# Mutating a nanobody against the heme-degrading monooxygenase HmoA

The surface that this nanobody covers on HmoA from Propionivibrio is a helical stretch of mixed charged and hydrophobic residues, together with a neighbouring loop and strand. Every structure and outcome described here is a computational prediction, and none has been measured.

Target sequence: MFKVILKRTVPAGKEKELLALVTQLRIGASGQEGYISGETLHNSAKPEEYVVISIWDSEKSWLDWLASEARIAVQTQIDELLGTPTICESYVYPHMTHTV

Starting nanobody: QVQLVESGGGLVQPGGSLRLSCAASGILSNILAMGWYRQAPGKQRELVARSPFSGSKKYADSVKGRFTISRDNDKSTVYLQMNSLKPEDTAVYYCNIRSRRDGYASVDQSWGQGTQVTVSS

Predicted starting complex, target first:
């Protein structure tokens, strides 16, 4: 299980166009091997702060999507729309290691 | 900055073989995939083969079973073995590297200068 948090700051007046582009990303991702689910949220106190929670079966599946032509094209449009980069943080369940 | 050096193109008869090489040098970090694209005159650049970091290779339908992408992990070199070449494979072949920016969803691309492959009798 590989969980990705995508954080975006959305200027006032750009919410509708951003959500349309995020919908395009969701549709593309849902066709990828290893995609599990996605949620789009914004901060209740700071509604310009958006987060997408994207869940994949593996890091490999996420990285294959991240590098895809379809995703890069849409993310480029998002970067141009917002004028700031999308922050991407990835998470896995902690492992306990048996050490000497 | 990443520099890509392509080699192995040339003129070959139909049914022949070529092996393309692309050596990557410079600052090589966060590589997601290495691959080959081609562009014939009057056509758009198209994917030929891509080798992601994890080894899930992708091929254009027109080359499946004839072309093989491989990677030399200790030299950051990618190869394209092209067998059973056809006149339709005539194009400029470009090496491509895709890398992520740490902490961001943006992907950077680097391209080689291209190497000509001509399949003609």
């Amino acid at each position: 299980m590989f969980k990705v948090i995508l954080k975006r700051t959305v200027p006032a007046g750009k919410e509708k166009e951003l959500l349309a582009l995020v919908t395009q990303l969701r549709i593309g991702a849902s066709g990828q091997e290893g995609y599990i689910s996605g949620e789009t949220l914004h901060n209740s106190a700071k509604p310009e702060e958006y987060v997408v929670i994207s869940i994949w079966d593996s890091e490999k599946s996420w990285l294959d999507w991240l590098a895809s032509e379809a995703r890069i094209a849409v993310q480029t449009q998002i970067d141009e729309l917002l004028g700031t980069p999308t922050i991407c943080e990835s998470y896995v369940y902690p492992h306990m290691t048996h050490t000497v | 900055q990443v520099q890509l050096v392509e080699s192995g193109g040339g003129l070959v008869q139909p049914g022949g073989s070529l092996r393309l090489s692309c050596a990557a040098s410079g600052i090589l970090s966060n590589i997601l995939a290495m691959g080959w694209y081609r562009q014939a005159p009057g056509k758009q650049r198209e994917l030929v083969a891509r080798s992601p970091f994890s080894g899930s290779k992708k091929y254009a339908d027109s080359v499946k079973g004839r072309f093989t992408i491989s990677r030399d992990n200790d030299k950051s070199t990618v190869y394209l073995q092209m067998n059973s070449l056809k006149p339709e494979d005539t194009a400029v072949y470009y090496c491509n590297i895709r890398s992520r920016r740490d902490g961001y969803a943006s992907v950077d691309q680097s391209w080689g200068q291209g190497t000509q492959v001509t399949v003609s009798s």

Numbering is sequential along each chain and follows no antibody scheme. Each step mutates the parent sequence, meaning the best nanobody so far.

## L32F/S54V/G103K

In CDR1, L32 rests against target L66 and A67; in CDR2, S54 grazes target K60; in CDR3, G103 hydrogen-bonds backbone to backbone with target C88. These mutations push predicted binding sharply downward. No reliable complex emerges, so crowding by the larger side chains is only a possible cause.

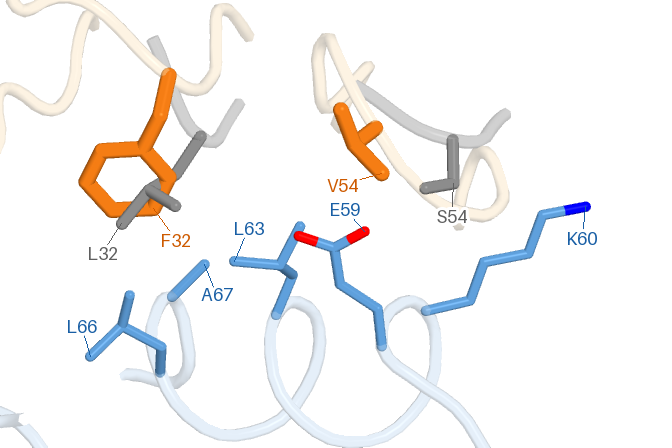
L32F and S54V beside target K60, L66 and A67, with old side chains gray, new ones orange and target residues blue. Here and below, any dashes link polar atoms that lie close in one sampled model; a bond that most other predictions lack is treated as absent in the text.

## P52N/R100N/A105W

Binder P52 brushes target D64, and R100 leans on target L66. Binder A105 meets target Q75 and T86, while its backbone bonds to R71 and T86. The computed verdict is a loss. The tryptophan reaches target L6, W62 and L66, but both backbone bonds disappear. Binder N52 settles against target D64, whereas N100 hardly reaches L66. The added bulk may not repay the lost bonds.

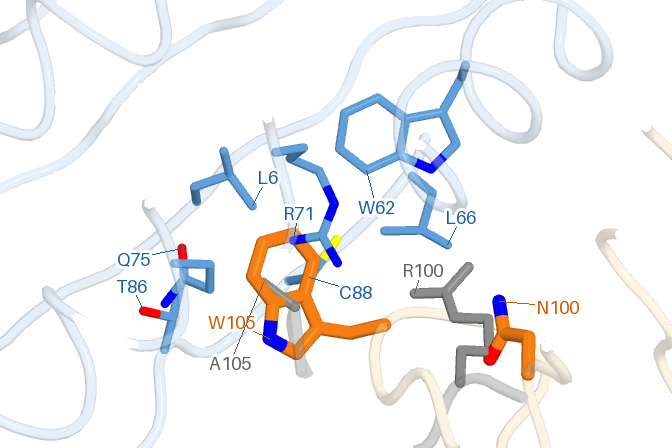
A105W and R100N near target L6, W62, L66 and T86.

## R98T/Y104F/V107F

Binder R98 forms a salt bridge with target E69, bonds to the A67 backbone and touches I72. Binder Y104 covers target P85 and I87, and V107 meets target I72. This variant is predicted to bind more loosely than the parent sequence. F104 keeps its partners and F107 adds target R71 and Q75, but T98 only skims I72, and binder R50 takes over the salt bridge. Reduced packing at 98 or excess bulk at 107 could be responsible.

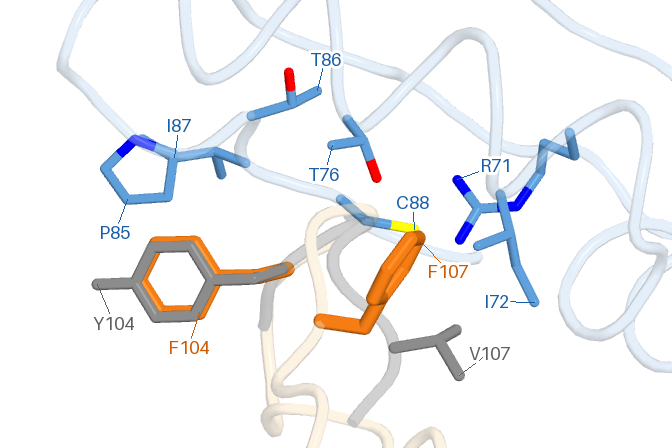
Y104F and V107F with target R71, I72, P85 and I87.

## S54T/K58Y

Binder S54 lightly touches target K60, while K58 has no lasting partner. The modelled effect on binding, judged against the parent sequence, is neutral. Threonine, with its extra methyl group, packs against target K60, and binder R50 pairs with target E69, apparently to little benefit. Y58 remains unengaged.

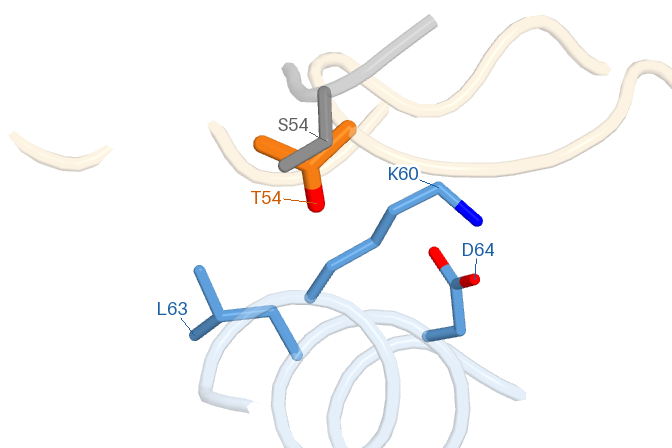
S54T beside target K60, L63 and D64.

## R50D/G103W/Y104R

Binder R50 grazes target E69, while G103 and Y104 lie along target P85, I87 and C88. The variant's affinity is estimated to be far below that of the parent sequence. Its placement is uncertain, but aspartate could repel target E69, and arginine may suit the nonpolar P85 and I87 poorly.

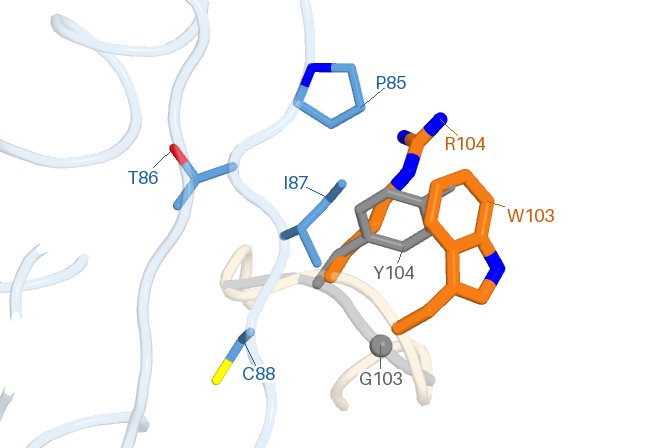
G103W and Y104R laid onto the parent's pose, beside target P85, I87 and C88.

## R98L/G103Y/A105V

Binder R98 engages target A67, E69 and I72, while G103 and A105 pair with the backbone of target C88 and T86. Predicted binding essentially goes nowhere. L98 loses the polar bonds but lies against target A67 and I72. Y103 and V105 preserve the backbone pairing, and the valine also reaches target W62 and L66. The salt bridge thus looks dispensable, although opposing effects could be cancelling.

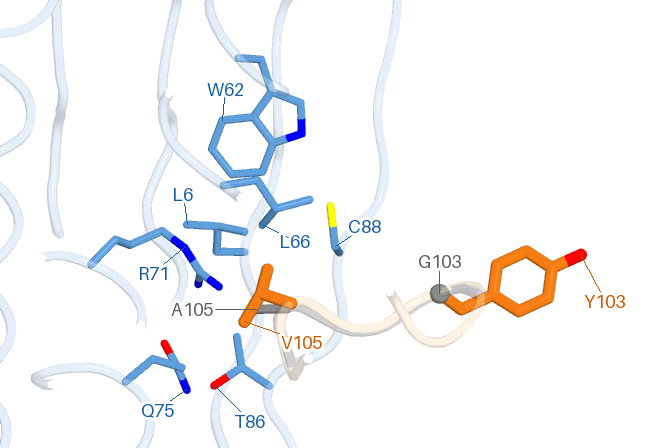
A105V and G103Y among target W62, L66, T86 and C88.

## S54D/R100S/V107A

Binder S54 skims target K60, while R100 and V107 rest on target L66 and I72, respectively. The prediction is a loss. D54 now meets target S68, and the shortened S100 and A107 make only glancing contacts. Thinner packing against the helical surface is a plausible cause.

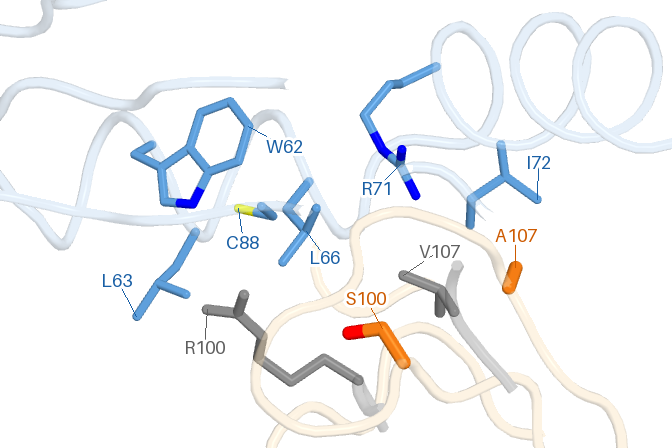
V107A and R100S facing target L66, R71 and I72.

## L32D/S54I/R100H

Binder L32 and R100 share target L66, the leucine also covers A67, and S54 sits at the edge of target K60. Binding is expected to be looser than for the parent sequence. I54 finds target L63, but D32 scarcely reaches A67 and H100 has no stable partner. Placing a charge by this hydrophobic patch while withdrawing packing is probably costly.

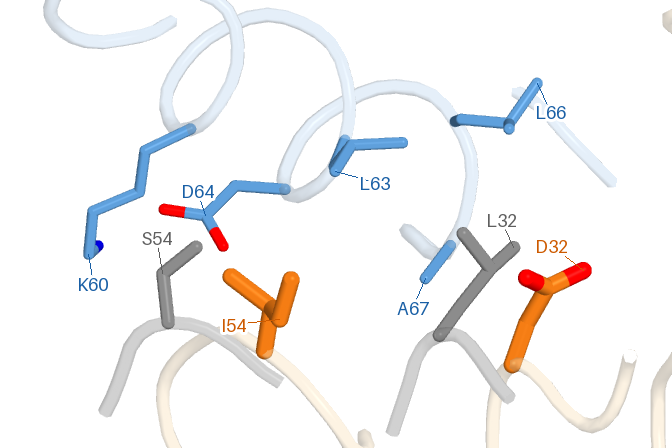
L32D and S54I near target L63, L66 and A67.

## R50P/R100I/G103L

Binder R50 brushes target E69, R100 contacts target L66, and G103 bonds to target C88. The computed effect on binding is a large reduction. There is no dependable pose to explain it, though proline, which lacks a backbone NH, could disturb the nanobody strand around position 50.

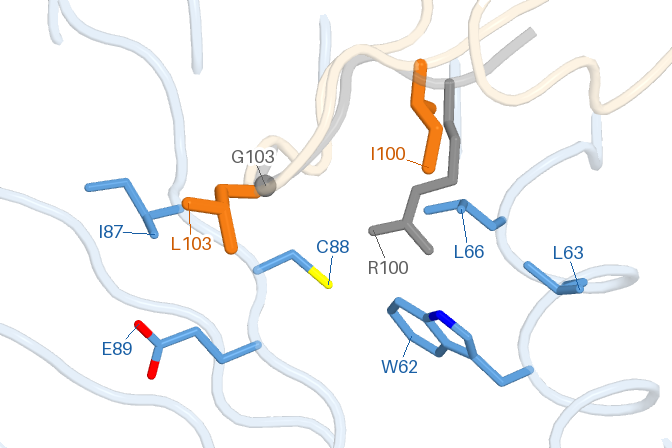
G103L and R100I with target L66, I87 and C88.

## S56G/V107L

Binder S56 hydrogen-bonds to target K60, and V107 touches target I72. Estimated affinity stays close to that of the parent sequence. Leucine extends to target L66 and A67, and binder R50 and G55 gain bonds to target E69 and D64. Losing the K60 bond, along with one from binder S106 to target D79, may offset these additions.

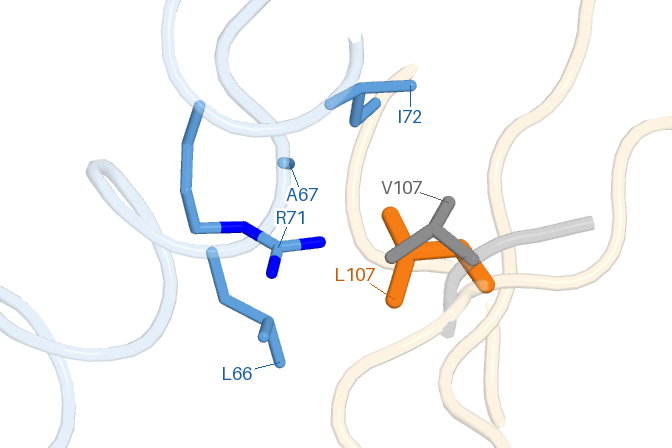
V107L beside target L66, A67 and I72.

## S54T/K58Y/R98I

Binder S54 and K58 make little or no contact, whereas R98 holds target A67, E69 and I72. The mutations push predicted binding upward, and this variant replaces the starting design as the parent sequence. I98 packs against target I72, and framework L47 meets target E69. The backbones of binder T54 and G55 bond to target K60 and D64, although S106 releases target D79.

Because S54T/K58Y alone is neutral, R98I appears to make the difference in this background. A compact hydrophobic side chain may let the surrounding surfaces settle together more closely than a long arginine does.

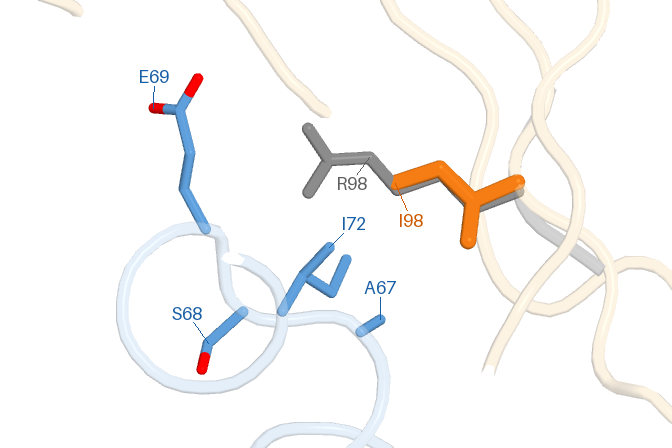
R98I among target A67, E69 and I72.

## T54R/G103P

Binder T54 packs against and bonds to target K60, while G103 pairs with target C88. The modelled verdict is a heavy loss. R54 gains a salt bridge to target E59 and P103 keeps the C88 bond, yet binder L47, G55 and A105 lose contacts with target E69, D64 and Q75. The new charge pair seemingly cannot compensate for a poorer overall fit.

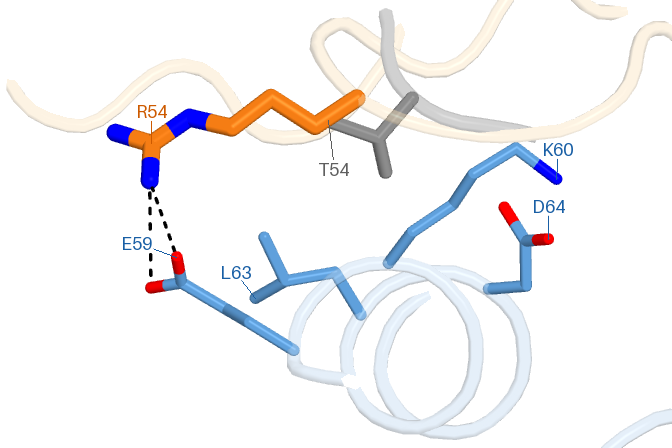
T54R near target E59, K60 and L63.

## A33M/Y104D

Binder A33 just reaches target A67, and the Y104 ring lies over target P85 and I87. The variant is predicted to bind far more loosely than the parent sequence. It cannot be placed with confidence. Methionine might crowd the interface, and aspartate is a poor chemical substitute for a ring on a nonpolar surface.

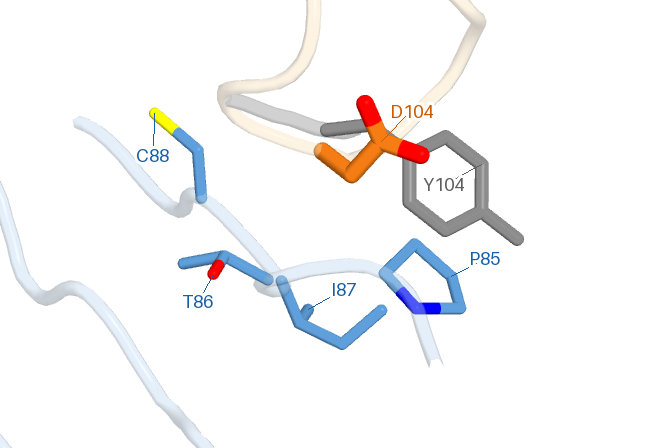
Y104D beside target P85 and I87.

## G55K/G103Y/Y104F

The backbones of binder G55 and G103 bond to target D64 and C88, while Y104 covers target P85 and I87. The expected effect on binding is neutral. K55 trades its bond for packing, Y103 and F104 retain their contacts, and R100 meets target L63. The hydroxyl at 104 therefore seems unnecessary.

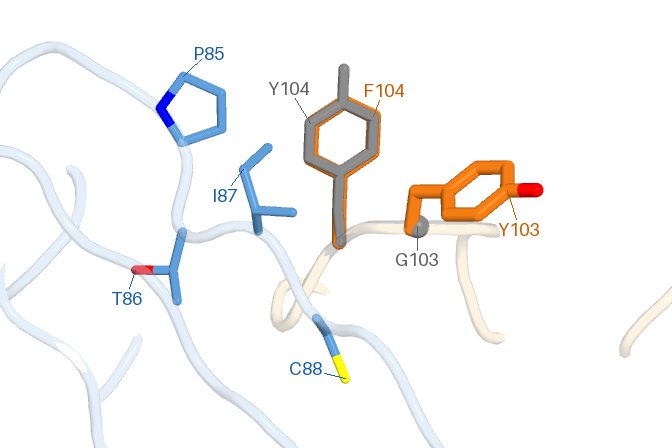
Y104F and G103Y along target P85, I87 and C88.

## P52T/G55S/S99R

Binder P52 grazes target D64, G55 bonds to it, and S99 has no regular partner. Affinity is estimated to be higher than that of the parent sequence, and all three mutations are carried forward. Binder T52 and S56 now hydrogen-bond to target D64, with S56 also bonding to K60. Binder T54 gives up its backbone bond to target K60 but gains packing on L63. Neither S55 nor R99 steadily contacts the target. The hydroxyl cluster around the aspartate plausibly explains the gain, though no single mutation is isolated.

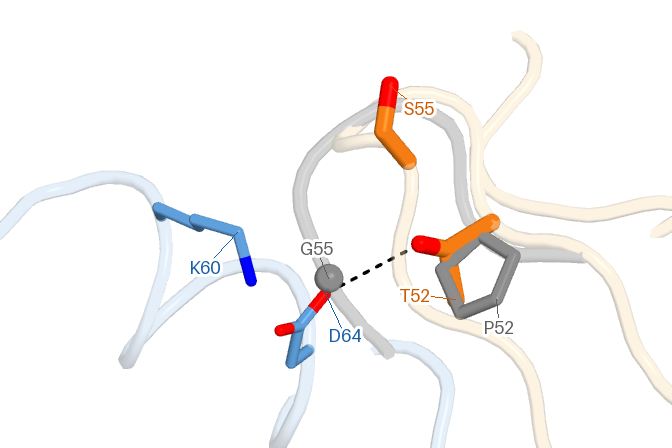
P52T and G55S near target K60 and D64.

## T54S/S56N

Binder T54 lies against target K60 and L63 and bonds to D64, while S56 bonds to both K60 and D64. These mutations move computed binding downward. Both D64 bonds survive, but S54 loses target L63 and N56 loses target K60. This suggests that threonine's methyl group, serine's short reach, or both matter here.

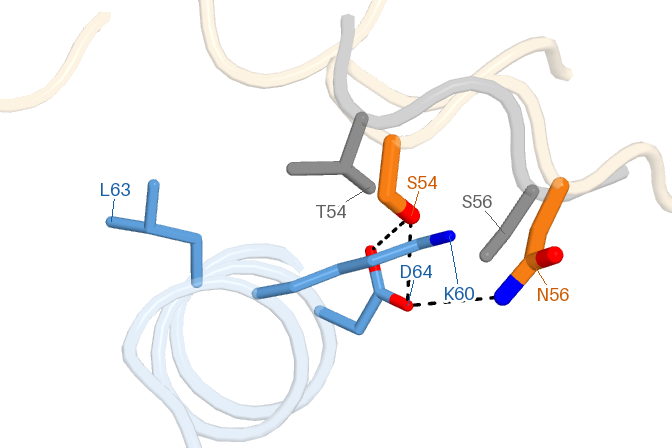
T54S and S56N facing target K60, L63 and D64.

## Y104F/V107L

Binder Y104 rests on target P85 and I87, and V107 on target I72. The predicted verdict is a gain, and both mutations enter the parent sequence. F104 keeps the ring contacts, while L107 spans target L66 and I72. Binder L32 adds target L63, R50 pairs with target E69, and I98 leaves I72. Leucine's longer reach is a likely contributor, but each mutation appears earlier in a neutral combination, so the benefit may depend on context.

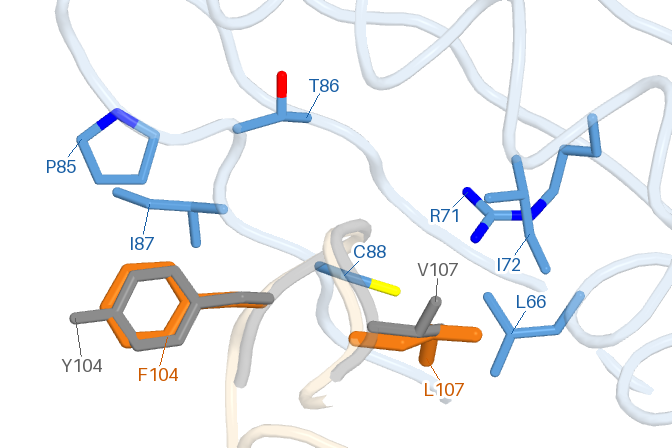
Y104F and V107L with target L66, I72, P85 and I87.

## I98F/R100G/L107I

Binder I98 now contacts target A67, R100 meets target L63, and L107 bridges target L66 and I72. Modelled binding is much looser than for the parent sequence. Without a trustworthy pose the cause stays open: phenylalanine may be too bulky, glycine may loosen CDR3, or isoleucine's branching may fit badly.

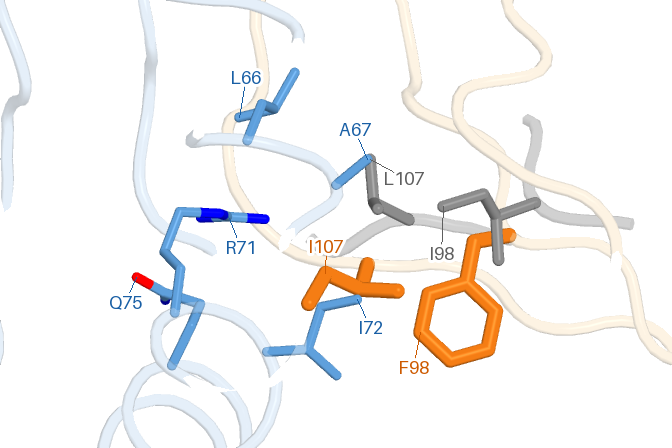
L107I and I98F near target L66, A67 and I72.

## R100I/G103W/Q109M

Binder R100 leans on target L63, G103 pairs with target C88, and Q109 brushes target I72. The predicted effect on binding is a marked reduction. I100 meets target L66, W103 keeps its backbone bond, and M109 grazes target T76. However, the nanobody shifts, separating its L32 from target L63 and its Y37 from target E69. These losses may outweigh new contacts such as that of binder Y58 with E69.

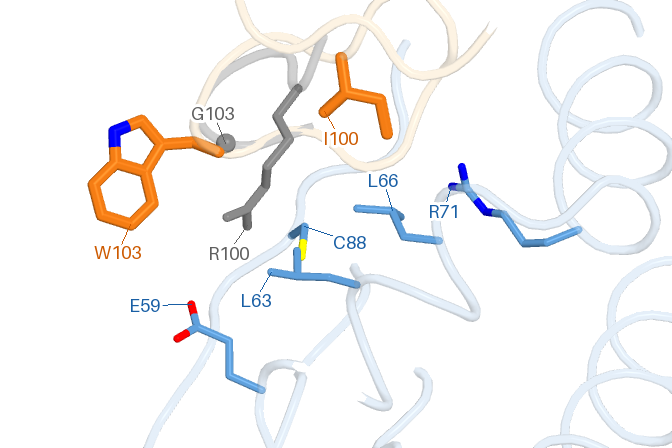
G103W and R100I beside target L63, L66 and C88.

## The resulting design: P52T/T54 and the other retained mutations

The best design carries P52T/S54T/G55S/K58Y/R98I/S99R/Y104F/V107L. Its interface is modelled with confidence, and its predicted binding is far better than that of the starting nanobody.

Final sequence: QVQLVESGGGLVQPGGSLRLSCAASGILSNILAMGWYRQAPGKQRELVARSTFTSSKYYADSVKGRFTISRDNDKSTVYLQMNSLKPEDTAVYYCNIIRRRDGFASLDQSWGQGTQVTVSS

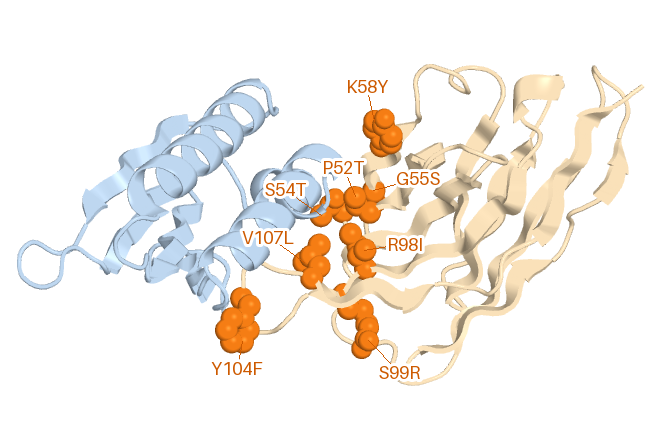
The final complex, with the target pale blue, the binder pale orange and side chains that differ from the start as orange spheres.

The predictions favor medium-sized aliphatic side chains at binder positions 32, 98 and 107, covering target L63, L66, A67 and I72, with R100 retained alongside. In CDR2 they favor small hydroxyl residues at 52, 54 and 56 around target K60 and D64, while binder Y37, L47 and R50 engage target E69. Along the target's loop and strand, they favor backbone bonds from binder 103 and 105 to C88 and T86, a small side chain at 105, and an aromatic ring at 104 over P85 and I87.

Glycine is the safest choice at 103, where tyrosine is the only replacement seen in neutral variants. The changes to avoid, all inferred from combined mutations, are charges at 32 or 104, tryptophan at 105, replacement of R50, and shorter side chains at 100 or 107.